An aspartate stood out at the edge of the site, a negative charge beside a helical face rich in methionine, leucine, isoleucine and valine. The target was the P2X purinoceptor 7-like protein of Hydractinia symbiolongicarpus, possibly just one domain of it. All structures and changes in binding described here came from computation, and none was measured.

Target sequence: MCIWNMKYCESLQSEQLREILADMAETSPSTWKLVKSDIEGHGNRRRTEDNPGWCVCGQCIEMEEERDQVCCQNNIKNHENAEFRHLILDDRVLDLAMRGNSDWLQYPFDPEENACWRYTAYRQYIMWFWGHLGSGNRKVIPSCILRKIRERFPSVDGIYRGFMDRYEALR

Starting 63-residue minibinder: SKEEFEIAKRAFGIFFNRFRIKFGANDDLEPYIEDNSEEAREIAGKLKKWAEKLEKIKEEEEQ

Folding the sequences together gives this model.
């Protein structure tokens, strides 16, 4: 039994809030560990004024759709991993990855359009993190990962419509 | 209090994001989302209940 979890819950004044937090801790002790780290202020994240409330890594951006409000949660395969820089952000690696992607047979890759580079990077991240996904399967790329990819391959007008605005929807 | 409510809201956000990472995207009931398991549905149900309770508490504090 984790006394720290019960001690923190007992310090809350509202019994209703205490009950919710206790249920959370019992439901997923591993996820509750992330909550404790955030509450204690032990996180290595640098808090910004615009950092979303659901962010624990310190690098997330605000996302308009709730379904896209996802943090990497300091997973080892995240934006601080050295392999991320080499596999996801290096245009020479992405060029090789692009050559294996059949989407470009129908929608030609344009190296002058950063949306094409971002699309390739998103797919490379999905493959790196989850491996091959079956047809129709989708995973949400964490907003902190999106931020780093967008910083490497920025949009000219600062608006991110996704690569597939011309071809098909993209995150 | 306000501060206690904000702590619970942040905890909920962390749980919600962990669910999305562990079980994949939870939008529009995509038929090809890989983890549509009983566990995923149970945790989604708990998330819904926690959100409803938090909203009730918010409404009571505004009264």
């Amino acid at each position: 039994m984790c006394i720290w979890n019960m001690k923190y819950c007992e310090s809350l004044q509202s019994e209703q809030l205490r009950e919710i937090l206790a249920d959370m801790a019992e439901t997923s002790p591993s996820t509750w560990k992330l909550v404790k780290s955030d509450i204690e202020g032990h996180g290595n994240r640098r808090r910004t004024e615009d950092n979303p409330g659901w962010c624990v890594c310190g690098q997330c951006i605000e996302m308009e759709e709730e379904r896209d409000q996802v943090c990497c949660q300091n997973n080892i395969k995240n934006h601080e991993n050295a392999e991320f820089r080499h596999l996801i952000l290096d245009d020479r690696v992405l060029d090789l990855a692009m050559r294996g992607n059949s989407d470009w047979l129908q929608y030609p890759f344009d190296p002058e359009e950063n949306a094409c580079w971002r699309y390739t990077a998103y797919r490379q991240y999905i493959m790196w993190f989850w491996g091959h996904l079956g047809s129709g399967n989708r995973k949400v790329i964490p907003s902190c990962i999106l931020r780093k990819i967008r910083e490497r391959f920025p949009s000219v007008d600062g608006i991110y419509r996704g690569f597939m605005d011309r071809y098909e929807a993209l995150r | 209090s306000k501060e206690e409510f904000e702590i619970a809201k942040r905890a909920f956000g962390i749980f919600f994001n962990r669910f999305r990472i562990k079980f994949g995207a939870n939008d529009d009931l995509e038929p090809y989302i890989e983890d549509n398991s009983e566990e995923a549905r149970e945790i989604a149900g708990k998330l819904k209940k926690w959100a409803e309770k938090l909203e009730k508490i918010k409404e009571e504090e505004e009264q």

The binder met the target with two helices and the loop between them. Each variant was made from the incumbent, the best design up to that point, and compared with it. All mutations were in the binder.

## Positions 15 and 18

Phe15Arg/Arg18Lys, both in the first helix, underperformed badly in silico. Phe15 had nestled among the target's Met24, Ser28, Thr31, Trp32 and Val35, with Arg18 against Thr31. The variant could not be placed reliably. Putting a charge into that largely nonpolar pocket was the likelier problem, though neither mutation was tested alone.

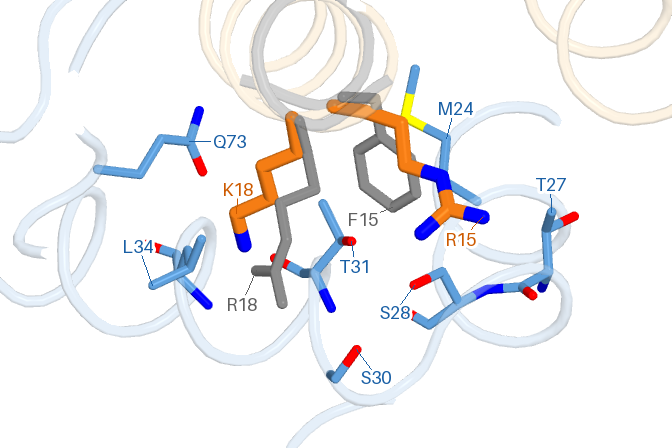
Phe15Arg/Arg18Lys laid onto the earlier pose near target Met24 and Thr31, with old side chains gray, new ones orange and target residues blue. Only one of the repeated predictions is pictured each time, with dashes for its possible hydrogen bonds; the text goes by what most predictions agree on, which may be fewer bonds.

## Histidine at 14

Ile14His underperformed the incumbent in silico. From the first helix, the isoleucine had touched target Leu34, Val35, Asp38 and Val56, while its backbone hydrogen-bonded to Gln73. No dependable binding mode emerged with histidine, whose flat, polar ring probably suited this spot less well than a branched hydrocarbon.

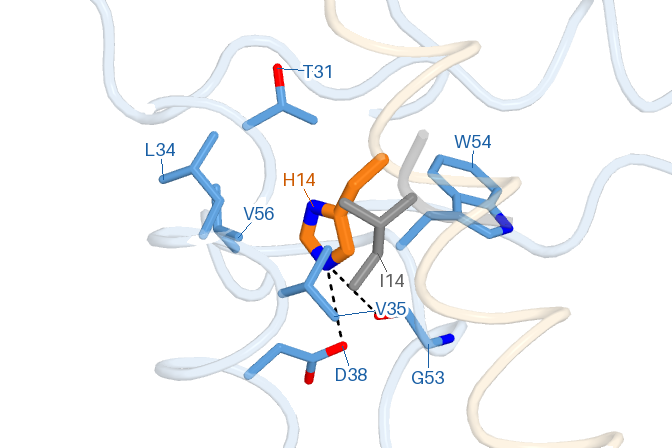
Ile14His among target Leu34, Val35, Asp38 and Val56.

## Isoleucine at 10

With Arg10Ile in the first helix, the design underperformed in silico. Arg10 had formed a salt bridge with target Asp38, despite lying near the like-charged Arg47. Isoleucine could not supply that pairing, which may explain why the variant's placement was uncertain.

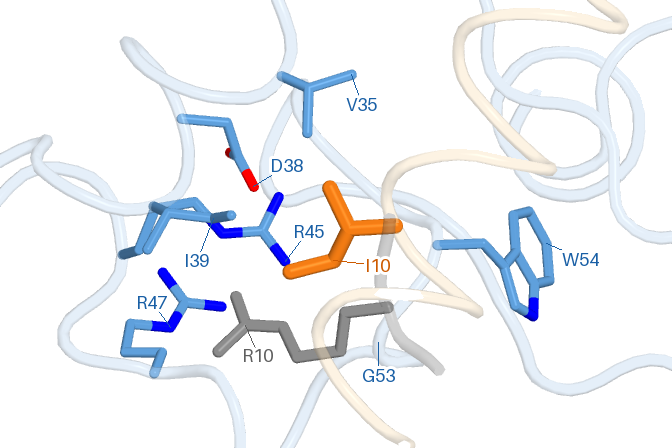
Arg10Ile near target Asp38 and Arg47.

## Positions 18 and 53

Arg18Leu/Lys53Arg, one mutation in each helix, drew about level in silico and was not kept. Leu18 preserved the contact with target Thr31 and reached Gln73, while Arg53 stayed against Ile20 and added a salt bridge to Glu19. Elsewhere, binder Ile14 lost its backbone bond to Gln73 and binder Asp27 its salt bridge to Arg138, so gains and losses may have cancelled.

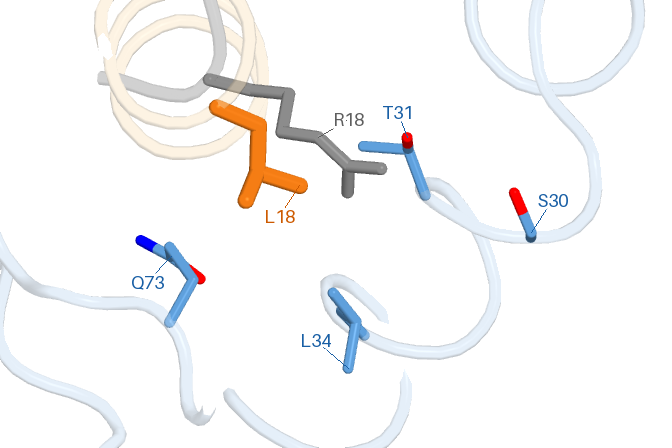
Arg18Leu beside target Thr31 and Gln73.

## Tryptophan at 12

Phe12Trp underperformed in silico. This first-helix phenylalanine had rested on target Met24, a favorable pairing of aromatic ring and sulfur-bearing chain. Tryptophan left the complex poorly defined, suggesting that shape mattered as well as aromatic character.

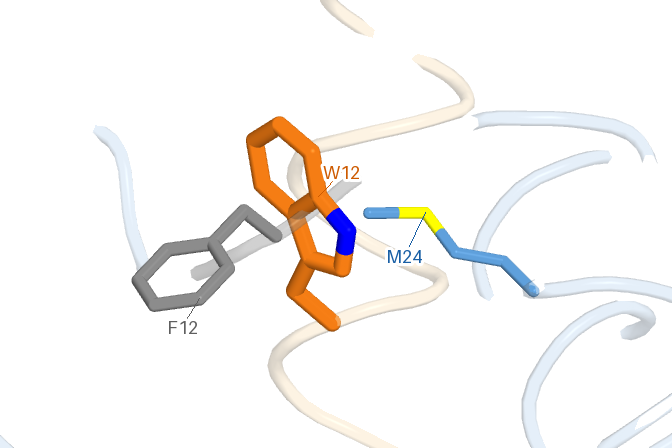
Phe12Trp laid onto the earlier pose beside target Met24.

## Positions 10 and 17

The first-helix pair Arg10Lys/Asn17Ser also underperformed in silico. Arg10 had paired with target Asp38, Asn17 had lain against Val70 and Gln73, and the variant found no trustworthy placement. Lysine kept the charge but lacked arginine's broad hydrogen-bonding head, and serine shortened the reach at 17. Either could have been responsible.

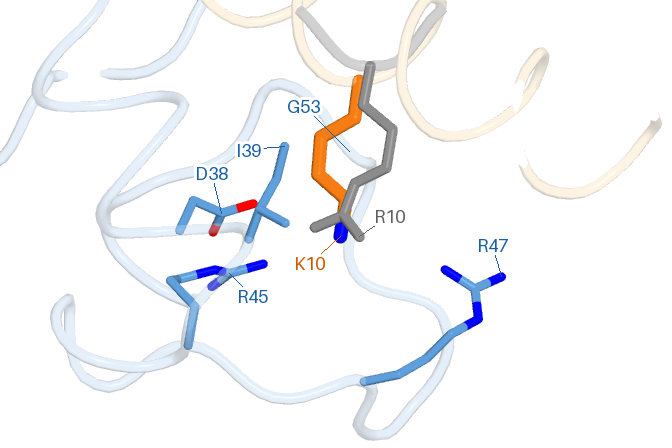
Arg10Lys near target Asp38, Arg45 and Arg47.

## Serine at 27

Asp27Ser, in the loop, outperformed by a wide margin in silico and became the incumbent. The aspartate's salt bridge to target Arg138 gave way to contact with Arg67, including a backbone hydrogen bond. Binder Ala11 also gained Met24 and Asn17 gained Cys71, while Arg18 lost Thr31. A small, neutral residue may have let the loop settle beside Arg67, which carries acidic neighbors in Glu66 and Asp68.

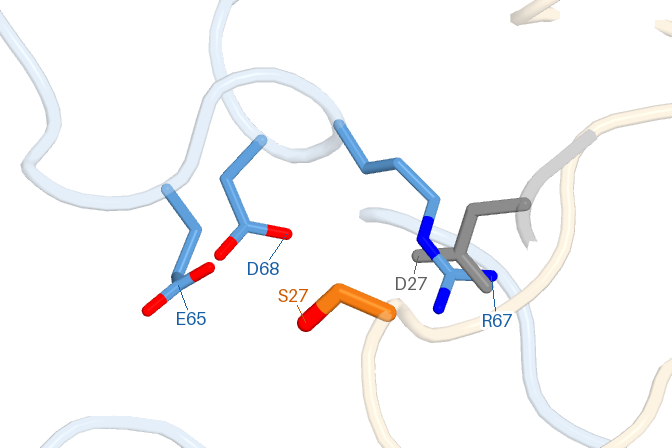
Asp27Ser near target Glu65, Arg67 and Asp68, with the old binder laid onto the new pose.

## Aspartate at 32

A further loop mutation, Tyr32Asp, outperformed the incumbent in silico and was carried forward. The tyrosine by then had no consistent partner, whereas the aspartate touched target Asn137. An acid plausibly suited a target loop bearing Arg138 and Lys139, although no new salt bridge appeared at this step.

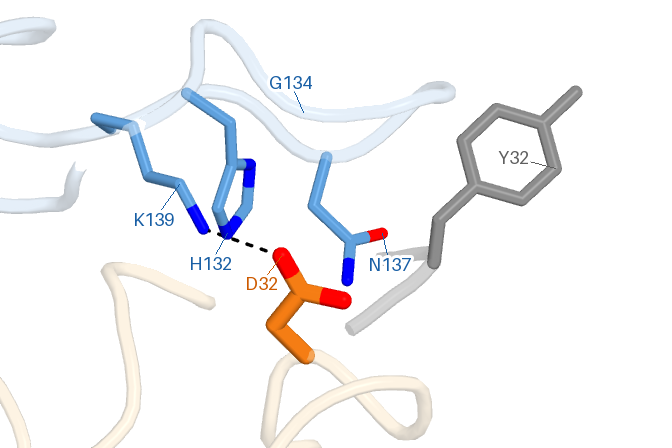
Tyr32Asp near target Asn137 and Lys139, with the old binder laid onto the new pose.

## Aspartate at 34

Glu34Asp underperformed severely in silico. The loop glutamate had made no lasting contact with the target, yet shortening it by one carbon left no reliable complex. The contacts did not explain this result.

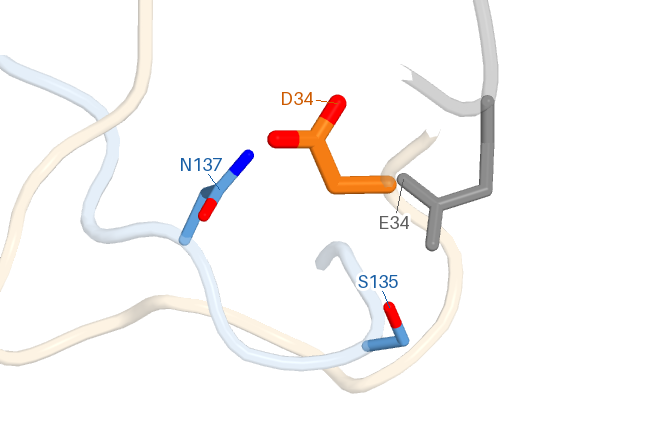
Glu34Asp laid onto the earlier pose near target Ser135 and Asn137.

## Glutamate at 25

In silico, Ala25Glu underperformed by a large margin. This loop alanine had only grazed target Arg138 and Val140, and the variant could not be positioned with any certainty. Despite the arginine nearby, there may have been too little room for a long, charged side chain beside the valine.

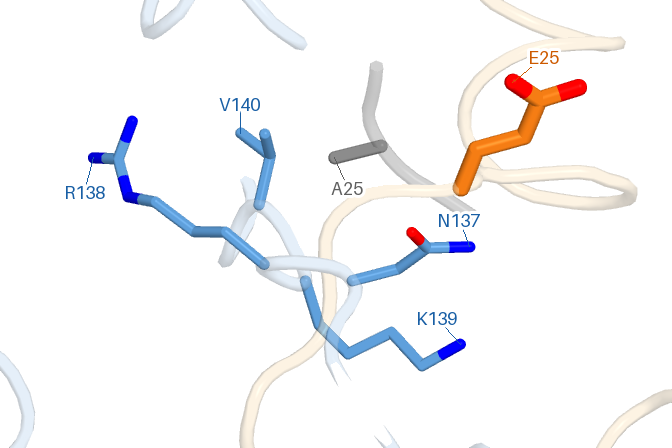
Ala25Glu laid onto the earlier pose near target Arg138 and Val140.

## Positions 26 and 43

Asn26Ser/Ile43Leu outperformed the incumbent in silico, and both mutations were kept. In the loop, Ser26 hydrogen-bonded to target Arg138, where asparagine had lacked a stable partner. In the second helix, Leu43 merely brushed Thr27, as isoleucine had. Binder Ile21 gained a backbone bond to Trp130, Asp32 reached Arg138, Glu34 reached Gly134, and Arg10 no longer lay close to Arg47. The pattern pointed to a better-seated loop, but the two mutations were never separated.

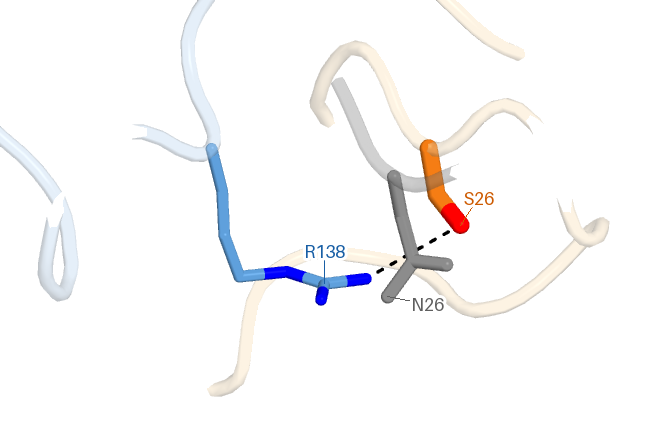
Asn26Ser beside target Arg138.

## Lysine at 12

Phe12Lys heavily underperformed in silico. The lysine still touched target Met24 from the first helix and even formed a salt bridge with Glu66, but the binder's loop lost contacts with Arg67, Arg138 and Gly134. Together with the tryptophan result, this suggested that phenylalanine's particular shape helped seat the binder.

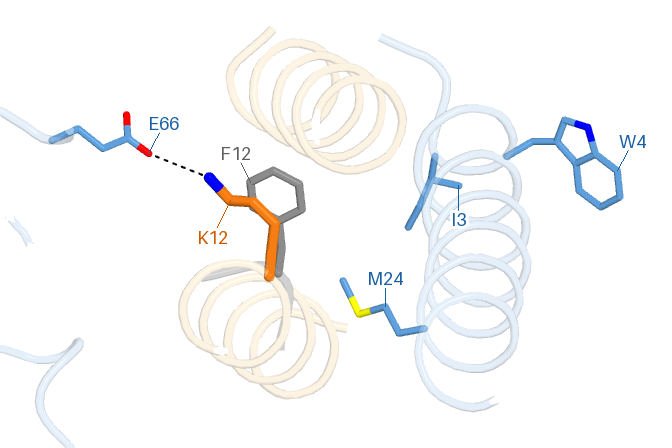
Phe12Lys near target Met24 and Glu66.

## Tyrosine at 18

Arg18Tyr roughly matched the incumbent in silico and was not adopted. By this stage the first-helix arginine hydrogen-bonded to target Thr31 and Gln73. Tyrosine lay against Thr31 without those bonds, and binder Ile21 lost touch with Phe129. As with the leucine variant, the position appeared not to depend on a positive charge.

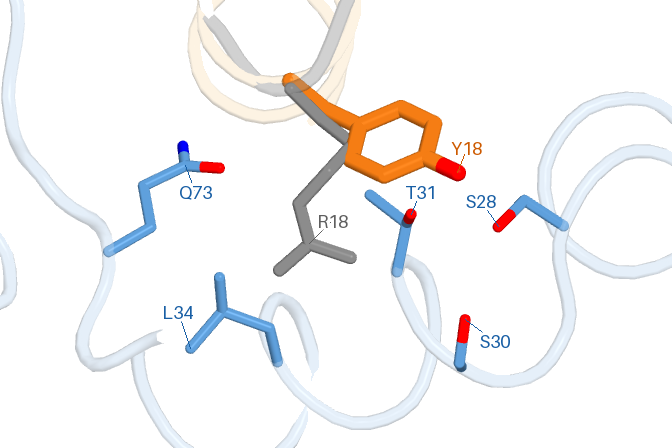
Arg18Tyr beside target Thr31 and Gln73.

## Tyrosine at 14

Ile14Tyr underperformed sharply in silico. The tyrosine kept target Leu34 and Val35 and hydrogen-bonded to Asp38, but lost Val56 and the backbone bond to Gln73. The binder shifted, gaining contacts through Asn17, Arg20 and Ile21, while Arg10 lost its bonds to the Gly53 and Cys55 backbone and Phe15 left Val35. The larger ring probably pushed the first helix out of its seat.

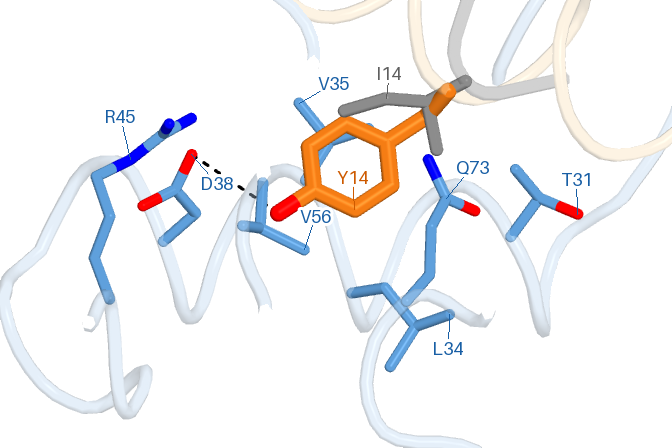
Ile14Tyr among target Leu34, Val35, Asp38, Val56 and Gln73.

## Tyrosine at 30

The loop mutation Glu30Tyr underperformed in silico. Glu30 had made a backbone hydrogen bond with target Arg138, whereas tyrosine held no persistent contact. Binder Asp32 and Glu34 also lost their hold on Arg138, Gly134 and Ser135. Glu4 gained target Tyr8, but that apparently did not offset the loosened loop.

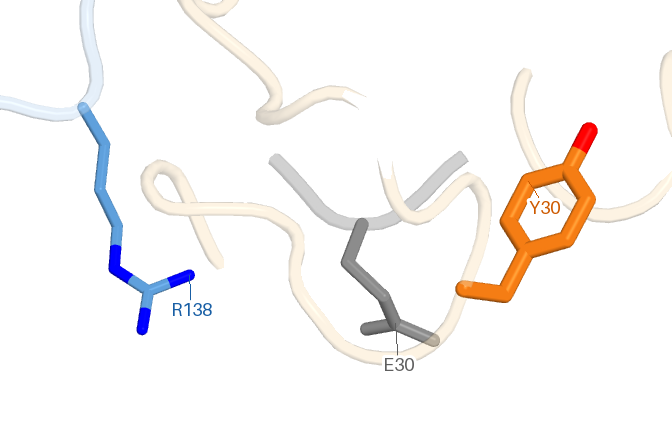
Glu30Tyr near target Arg138.

## Aspartate at 14

Ile14Asp underperformed drastically in silico, with no credible binding mode. It replaced the first helix's nonpolar contact with target Leu34, Val35 and Val56 with an acid that Asp38 would probably repel. Like histidine and tyrosine, it lacked isoleucine's combination of compact shape and purely hydrocarbon surface.

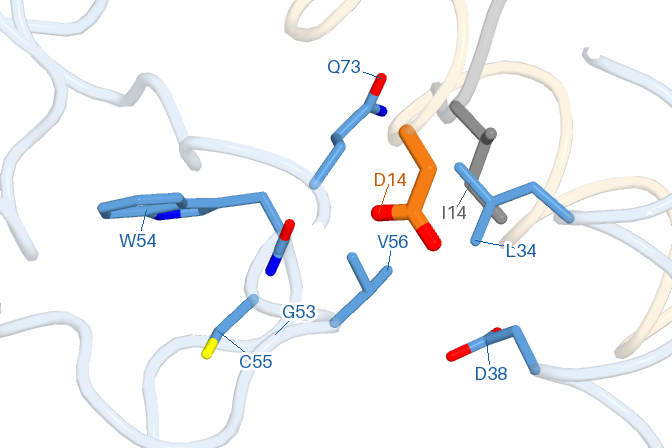
Ile14Asp laid onto the earlier pose near target Leu34, Asp38 and Val56.

## What the target favored

The best design carried Asn26Ser/Asp27Ser/Tyr32Asp/Ile43Leu. It far outperformed the starting design in silico, and its interface was predicted with confidence.

Final sequence: SKEEFEIAKRAFGIFFNRFRIKFGASSDLEPDIEDNSEEARELAGKLKKWAEKLEKIKEEEEQ

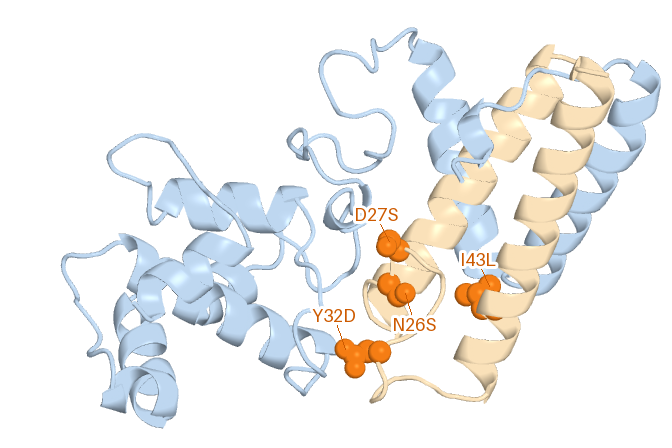
The whole final complex, with the target pale blue, the binder pale orange and side chains that differ from the start as orange spheres.

On the first helix, the predictions favored phenylalanine at 12 against target Met24, isoleucine at 14 against Leu34, Val35 and Val56, and arginine at 10 to pair with Asp38. Phe15 filled the pocket between Met24 and Trp32, though it was never changed alone. Position 18 tolerated quite different side chains. On the second helix, Trp50, Leu54 and Ile57 covered the target surface from Leu17 to Met24, and Lys46 paired with Asp23, but these went untested.

In the loop, the predictions favored small residues followed by acidic ones. Ala25 lay against target Val140, Ser26 bonded to Arg138, and Ser27 met Arg67. Glu30 made a backbone bond with Arg138, Asp32 and Asp35 formed salt bridges with Lys139, and Glu34 bonded to Ser135.

The modelled outcomes argued against charge or extra bulk at 12 and 14, losing the arginine at 10, glutamate at 25, aspartate at 27 or 34, and tyrosine at 30 or 32. They favored a snug nonpolar center and a well-seated loop over any single added salt bridge or hydrogen bond.